# A minibinder against a sterol-binding protein

A methionine on a helix of the target, with two more close by, gives this site its greasy, pliable character. The target is a sterol-binding protein from the Bacteroidota/Chlorobiota group, possibly a single domain of it. All structures and binding outcomes here are computed predictions, not assay measurements.

Target sequence: MAIETLHDLFEAYQKNFVPERAEGIDATFQLHLSGEGGGDFVLRVRDGHLTIEEGVAENPTTTLRASARDWIDLSLGRANPMTLMMTGRLKVSGSIPMATKFQSMFRTG

Starting binder, 71 residues: MDELLRIVEKARKIKDPKELEKYFEKQLEIIFKMAERYRKEPKKYSKKEQKRKEYLFEEFYRLYRRFLASQ

Co-folded model of the target and the binder:
């Protein structure tokens, strides 16, 4: 599947989500993605399930801010999250441990 | 002095997948905090030092992604 939009990406997130790697996790990830094709999205991980909805959560576990383009590149392995953070292109607030676990919940490849 | 280098080199040496998994889980948090600290203090580091840190972040991330792909 070619991934060009956030819609494509979130469909892939659902397909590649690995419940075993989210065992015991109850977390809400708020994404604020700027730029063309961006938006605000709430990703909830609970009971080994991932749900994705457009919107804003009141008390997210972790908030992540980036451009939509950088977020797609990061998710596809074309960008390094530590480098994006170092240059201010990815901002993480709230739980950093949960932010680090997010990427591990998905198959790579 | 080169904590990031030590992290990368140790990741290369761990052969047991369960041990390596726990190591990555612990070090990812430390590494994210390093990146955030460097962002807040950009003038503390020469361009040479910044390029070296970027290289080590890239190396760590390649090892981590290779590990995830092997699972």
């Amino acid at each position: 599947m070619a991934i060009e939009t956030l819609h494509d990406l979130f469909e892939a997130y659902q397909k590649n989500f690995v419940p075993e790697r989210a065992e015991g996790i109850d977390a809400t990830f708020q994404l604020h993605l700027s730029g063309e094709g961006g938006g605000d999205f709430v990703l909830r991980v609970r009971d080994g399930h991932l749900t994705i909805e457009e919107g804003v959560a009141e008390n997210p576990t972790t908030t992540l801010r980036a451009s939509a383009r950088d977020w797609i590149d990061l998710s596809l392995g074309r960008a390094n999250p530590m480098t994006l953070m170092m240059t201010g292109r990815l901002k993480v607030s709230g739980s950093i441990p949960m932010a680090t676990k997010f990427q591990s919940m998905f198959r790579t490849g | 002095m080169d904590e990031l280098l030590r992290i990368v080199e140790k990741a290369r040496k761990i052969k047991d997948p369960k041990e390596l998994e726990k190591y990555f889980e612990k070090q990812l948090e430390i590494i994210f905090k390093m990146a955030e600290r460097y962002r807040k203090e950009p003038k503390k580091y020469s361009k040479k030092e910044q390029k070296r840190k970027e290289y080590l972040f890239e190396e760590f991330y390649r090892l981590y992604r290779r590990f995830l792909a092997s699972q």

The binder's helices 2 and 3 face the target. Each variant is built on and compared with the baseline, the best design up to that point. Replacements are always in the binder.

## Helix 3 and the edge of the site

A69K replaces an alanine whose backbone hydrogen-bonds to the target's Thr108. The binder bearing it is predicted to engage the target about as tightly as the baseline does. Lys69 only grazes Thr108, so that bond seems dispensable. The starting design remains the baseline.

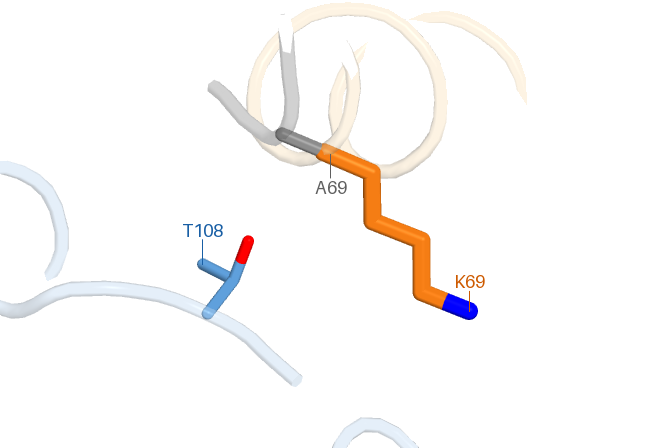
A69K beside the target's Thr108, with the old side chain gray, the new one orange and target residues blue. Dashes in these pictures mark polar contacts in a single prediction; some don't hold up in repeat predictions, and the text doesn't count them.

Y61F removes the hydroxyl from a tyrosine that rests on the target's Asn80, Pro81 and Met82 and hydrogen-bonds to its Gln103. In the model, this appears to leave binding unaffected. Phe61 keeps Asn80 and Pro81, while the binder's Glu58 gains hydrogen bonds to Asn80 and Thr83, perhaps offsetting the losses. The replacement is not kept.

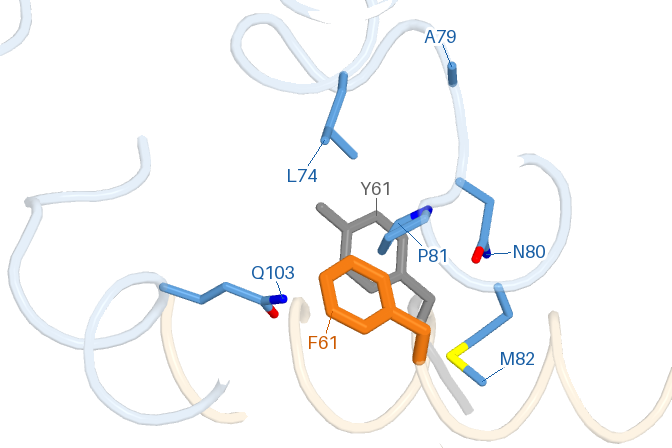
Y61F with the target's Asn80, Pro81, Met82 and Gln103.

L68V shortens a helix 3 leucine lying against the target's Ser104 and Thr108. This binder is expected to bind more loosely. Val68 hardly reaches Thr108, and the hydrogen bonds from the binder's Tyr61 and Ala69 disappear. Leucine's reach probably helps seat this end of the helix.

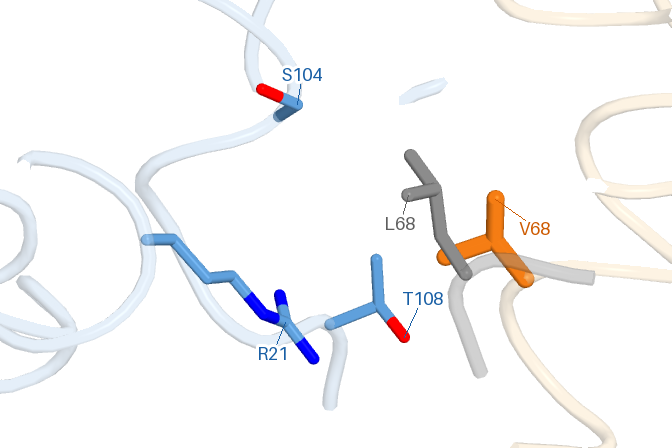
L68V with the target's Arg21, Ser104 and Thr108.

## The methionine patch and its borders

A35M enlarges a helix 2 alanine that sits against the target's Met82. Introducing it lowers predicted binding. The model cannot place the binder with confidence, so there are no contacts to interpret, though a long side chain may simply not fit.

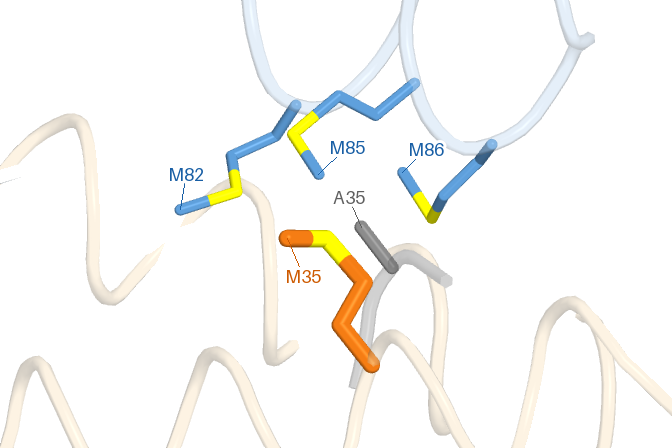
A35M with the target's Met82, Met85 and Met86.

F57Y adds a hydroxyl to a helix 3 ring that covers the target's Met82 and Met86, at a position whose backbone hydrogen-bonds to Asn80. Computed binding is about as strong as in the baseline, which stands. Tyr57 makes the same contacts, and the hydroxyl finds no evident partner.

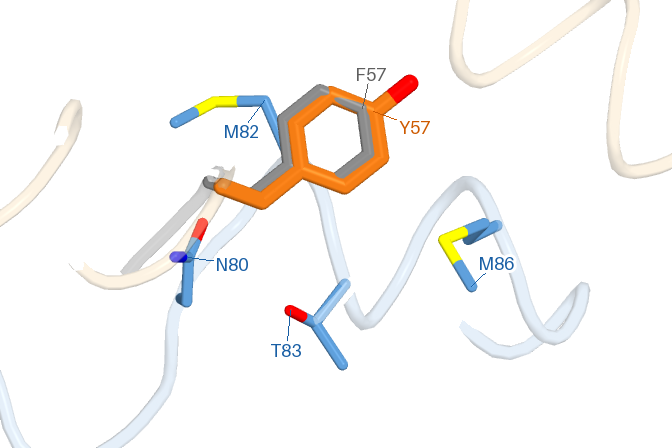
F57Y with the target's Asn80, Met82 and Met86.

L28A and Q50E come together, replacing a helix 2 leucine on the target's Thr100 and a helix 3 glutamine on its Met86. The binder bearing both is predicted to engage the target less tightly. Ala28 still meets Thr100, but Glu50 has no stable contact, and the binder's Tyr61 loses its bond to Gln103. Either reduced bulk or a charge near methionine could be responsible.

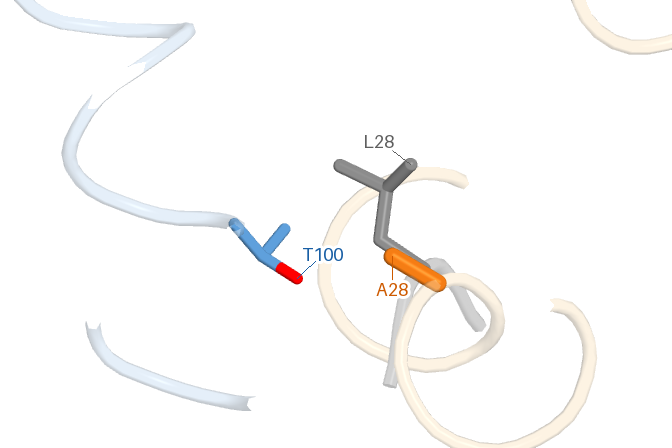
L28A with the target's Thr100.

Y64H replaces a helix 3 tyrosine that skims the target's Thr100, Gln103 and Ser104. As modeled, it appears to impair binding. His64 makes no lasting contact, and the binder's Phe32 and Ala35 slip off Pro81 and Met82, although its Glu25 gains a salt bridge to Lys101. The smaller, more polar ring probably fills this space poorly.

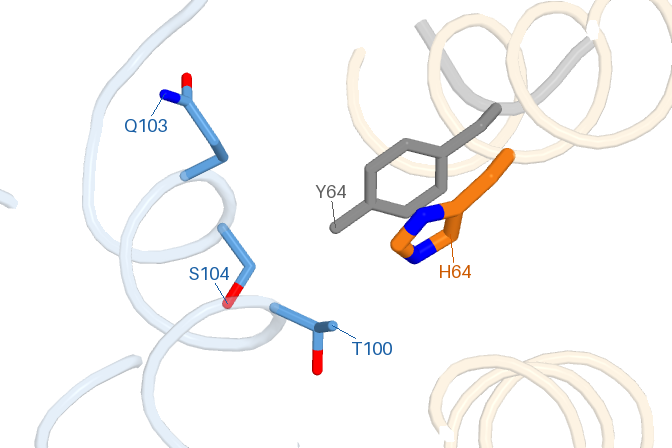
Y64H with the target's Thr100, Gln103 and Ser104.

F57S strips away the ring covering the target's Met82 and Met86. This binder is expected to bind much like the baseline and is not kept. Ser57 loses that packing but retains the backbone bond to Asn80. Possible compensation comes from the binder's Glu21 pairing with the target's Arg21, and its Glu58 bonding to Thr83.

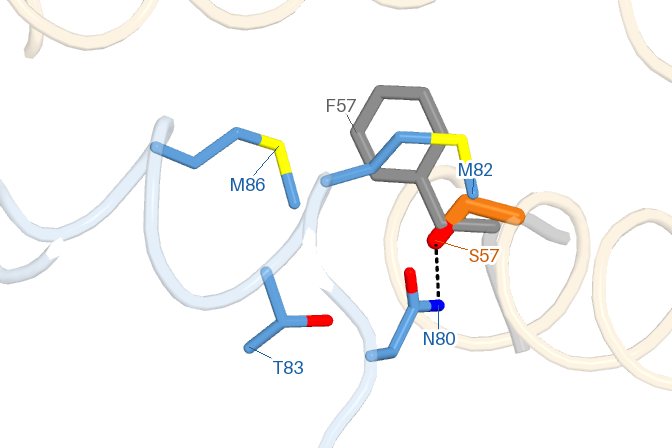
F57S with the target's Asn80, Met82, Thr83 and Met86.

K53M replaces a helix 3 lysine that has no consistent contact with the target. Introducing it raises predicted binding. Met53 settles against the target's Met86, and the binder's Glu58 bonds to Thr83. A flexible, uncharged chain likely suits the methionine surface better than lysine does. This variant becomes the baseline.

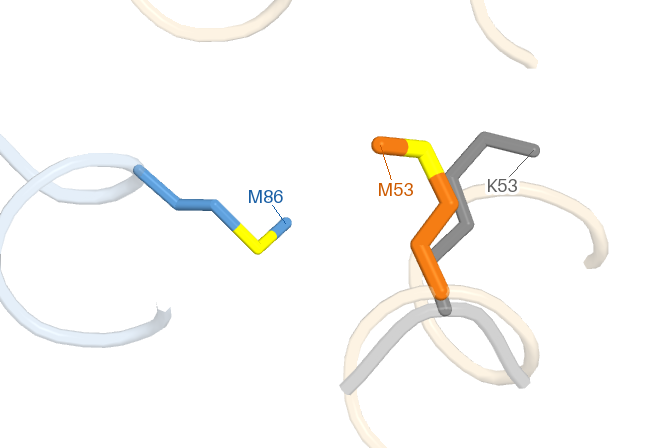
K53M with the target's Met86.

A35S puts a hydroxyl on the alanine facing the target's Met82. Computed binding is weaker than in the baseline. Ser35 hydrogen-bonds to the Met82 backbone and touches Met82 and Met85, but burying a polar group there may cost more than the bond returns. Together with A35M, this suggests a position that needs to be both small and nonpolar.

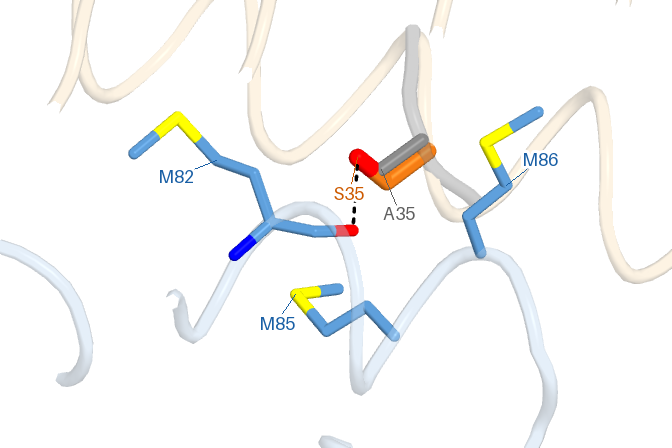
A35S with the target's Met82, Met85 and Met86.

L28F and A69K jointly replace the leucine on the target's Thr100 and the alanine bonded to its Thr108. The binder bearing them is predicted to engage the target more tightly. Phe28 spans Thr100 and Met82, while Lys69 only brushes Thr108 and the backbone bond passes to the binder's Leu68. Since A69K alone was neutral on the starting design, the ring's wider reach is the likelier cause. Both replacements enter the baseline.

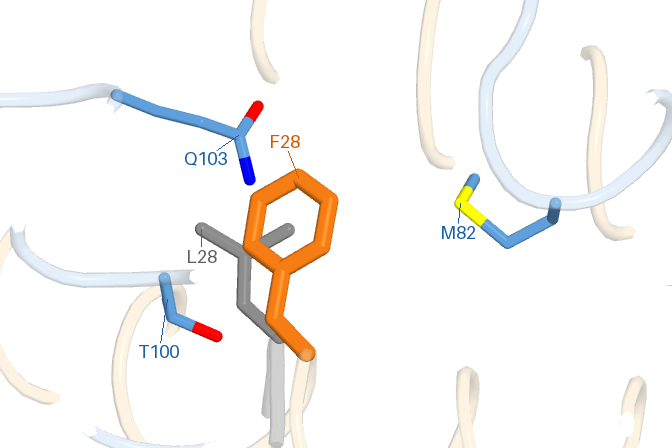
L28F with the target's Met82, Thr100 and Gln103.

## The aromatic residues around Pro81 and Met82

F57L puts a branched chain in place of the ring on the target's Met82 and Met86. In the model, it appears to impair binding. Leu57 keeps the same partners, but the binder's Ala35, Glu54 and Leu68 lose contacts. With serine tolerated on an earlier baseline, losing the ring is not a sufficient explanation; leucine's shape may disturb the surrounding fit.

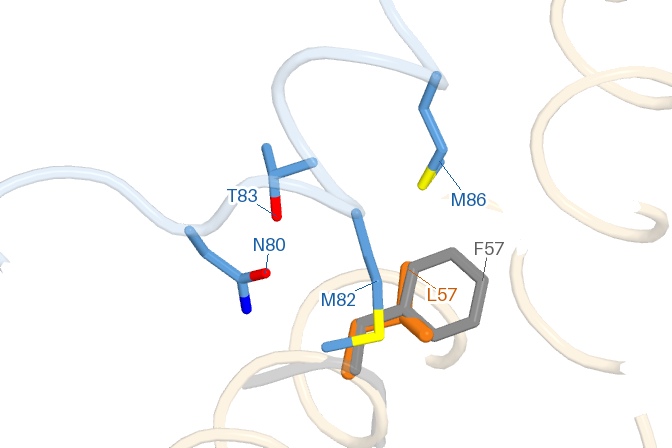
F57L with the target's Asn80, Met82 and Met86.

F57Y and Y61F together move a hydroxyl between binder rings, one on the target's Met82 and Met86, the other on its Asn80, Pro81 and Met82. This binder is expected to bind far more loosely. Both rings keep their partners, and the loss of the bond from the binder's Glu58 to Asn80 hardly explains so large a drop. Each replacement was neutral on the starting design, so neutrality may not survive combination or a new background.

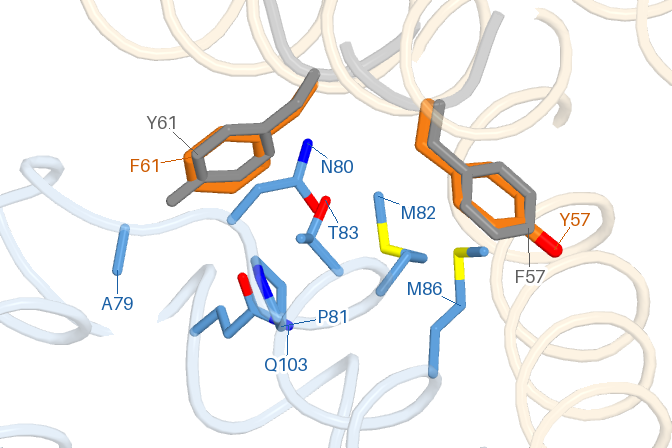
F57Y and Y61F with the target's Asn80, Pro81, Met82 and Met86.

F32Y and R39L alter helix 2, where the phenylalanine lies among the target's Pro81, Met82, Met85 and Ile96, and the arginine rests on its Met86 and Gly88. Introducing the pair lowers predicted binding. Tyr32 holds only Met85 and Ile96, and Leu39 only Gly88. A hydroxyl may be unwelcome in that nonpolar pocket, but the shorter chain at 39 could equally be responsible.

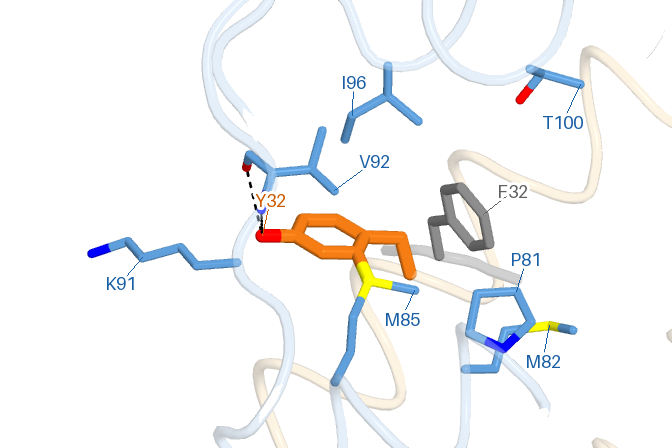
F32Y with the target's Pro81, Met82, Met85 and Ile96.

Y61L removes the ring lying across the target's Asn80, Pro81 and Met82. Computed binding is much weaker than in the baseline. Leu61 touches only Pro81, the binder shifts, and its Phe28 and Phe32 come off Met82. A flat ring here probably helps set the position of the whole binder.

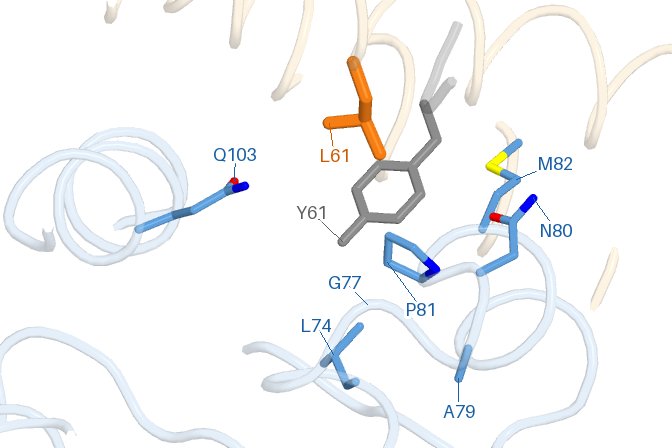
Y61L with the target's Asn80, Pro81 and Met82.

## The rim of the interface

R65N shortens a helix 3 arginine in glancing contact with the target's Leu76 and Gly77. The binder bearing it is predicted to engage the target less tightly. Asn65 just brushes Gln103, and the binder's Glu29, Phe32 and Ala35 lose contacts on helix 2. Asparagine favors helices less than arginine does, which might account for such distant effects.

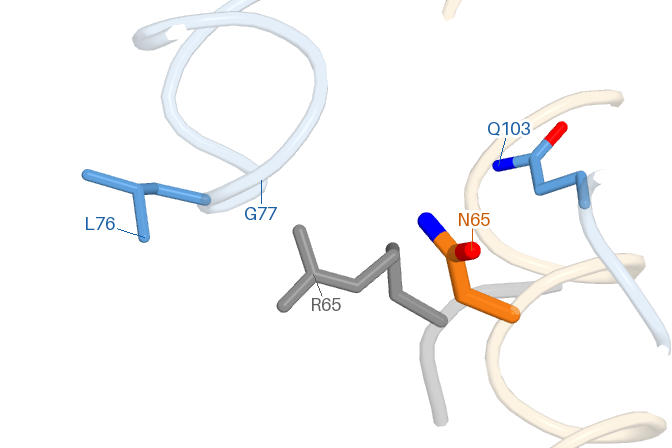
R65N with the target's Leu76, Gly77 and Gln103.

E25Y and M53L replace a helix 2 glutamate that grazes the target's Thr100 and Lys101, and the methionine on its Met86. As modeled, the pair appears to impair binding. Tyr25 lies against Thr100 and Lys101, Leu53 still meets Met86, and the binder's Leu68 loses its bond to Thr108. The cost could be the missing charge near Lys101 or a less adaptable chain at 53.

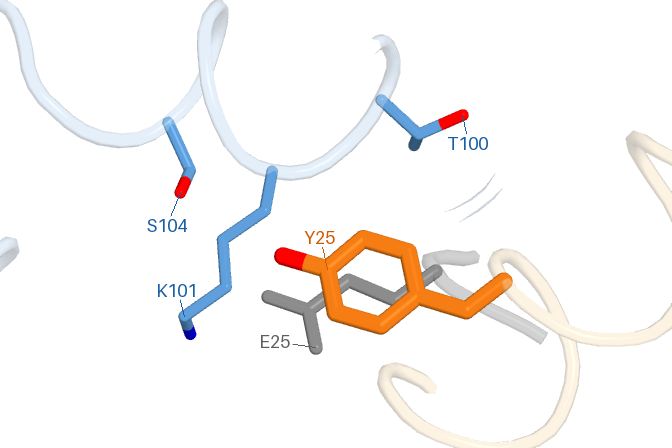
E25Y with the target's Thr100, Lys101 and Ser104.

E54Y replaces a helix 3 glutamate resting on the target's Met86. This binder is expected to bind about as well as the baseline, which stays. Tyr54 leans on Thr83 instead, apparently an even trade.

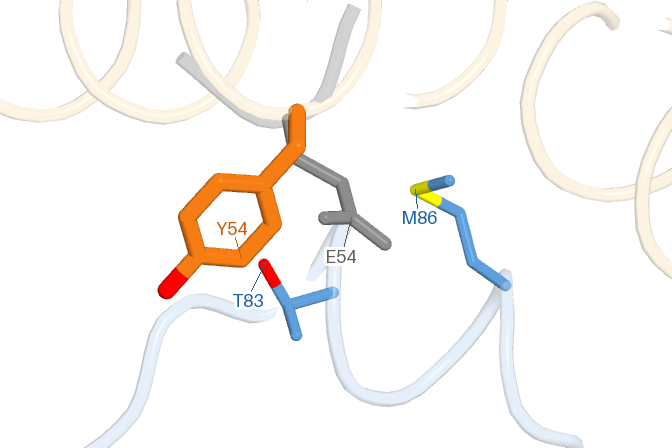
E54Y with the target's Thr83 and Met86.

Y64W enlarges a ring that now only skims the target's Gln103 and Ser104. Introducing it raises predicted binding. Trp64 lies against Thr100 and Gln103 and hydrogen-bonds to Gln103, while the binder's Phe32 reaches Val92. The indole probably bridges a gap that tyrosine and histidine leave open, and it offers an NH donor. This variant becomes the baseline.

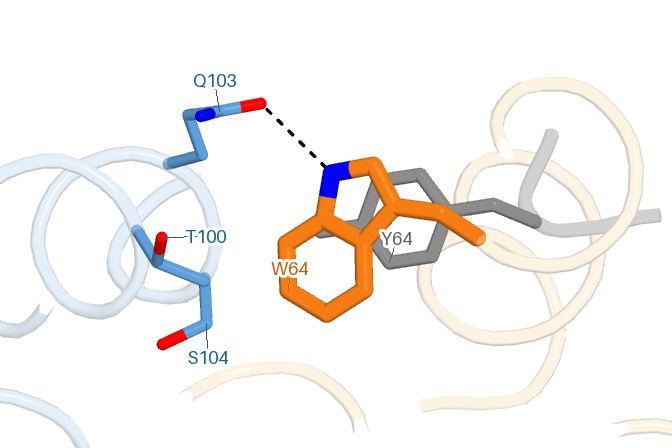
Y64W with the target's Thr100, Gln103 and Ser104.

## What the target wants

The best design overall carries L28F, K53M, Y64W and A69K. It is predicted to bind far better than the start, with a confidently modeled interface.

Final binder: MDELLRIVEKARKIKDPKELEKYFEKQFEIIFKMAERYRKEPKKYSKKEQKRMEYLFEEFYRLWRRFLKSQ

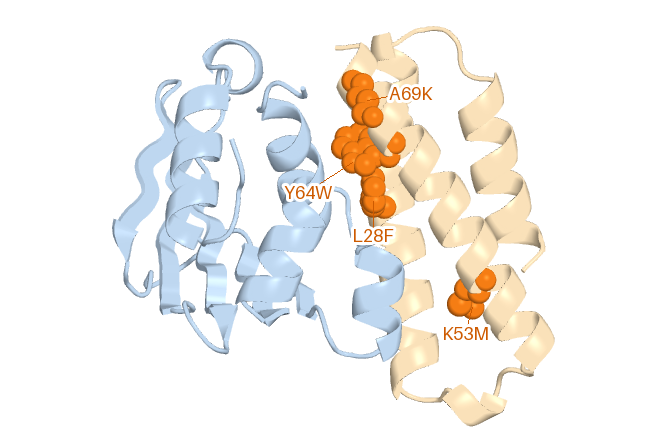
The final complex, with the target pale blue, the binder pale orange and side chains that differ from the start as orange spheres.

The predictions favor nonpolar cover for the target's methionines. The binder's Phe28, Phe32 and Tyr61 surround Met82, with a small, nonpolar Ala35 close against it and a flexible Met53 on neighboring Met86. Toward the target's Thr100, Gln103 and Ser104, they favor reach: a large ring with a hydrogen-bond donor at binder position 64, and leucine at 68. Arg65 is worth retaining, while positions 54 and 69 accept the replacements tried.

The models disfavor bulk or polarity at binder position 35, leucine at 57 or 61, and smaller side chains at 64, 65 or 68. They also caution against combining individually neutral replacements, such as F57Y and Y61F, without checking them together.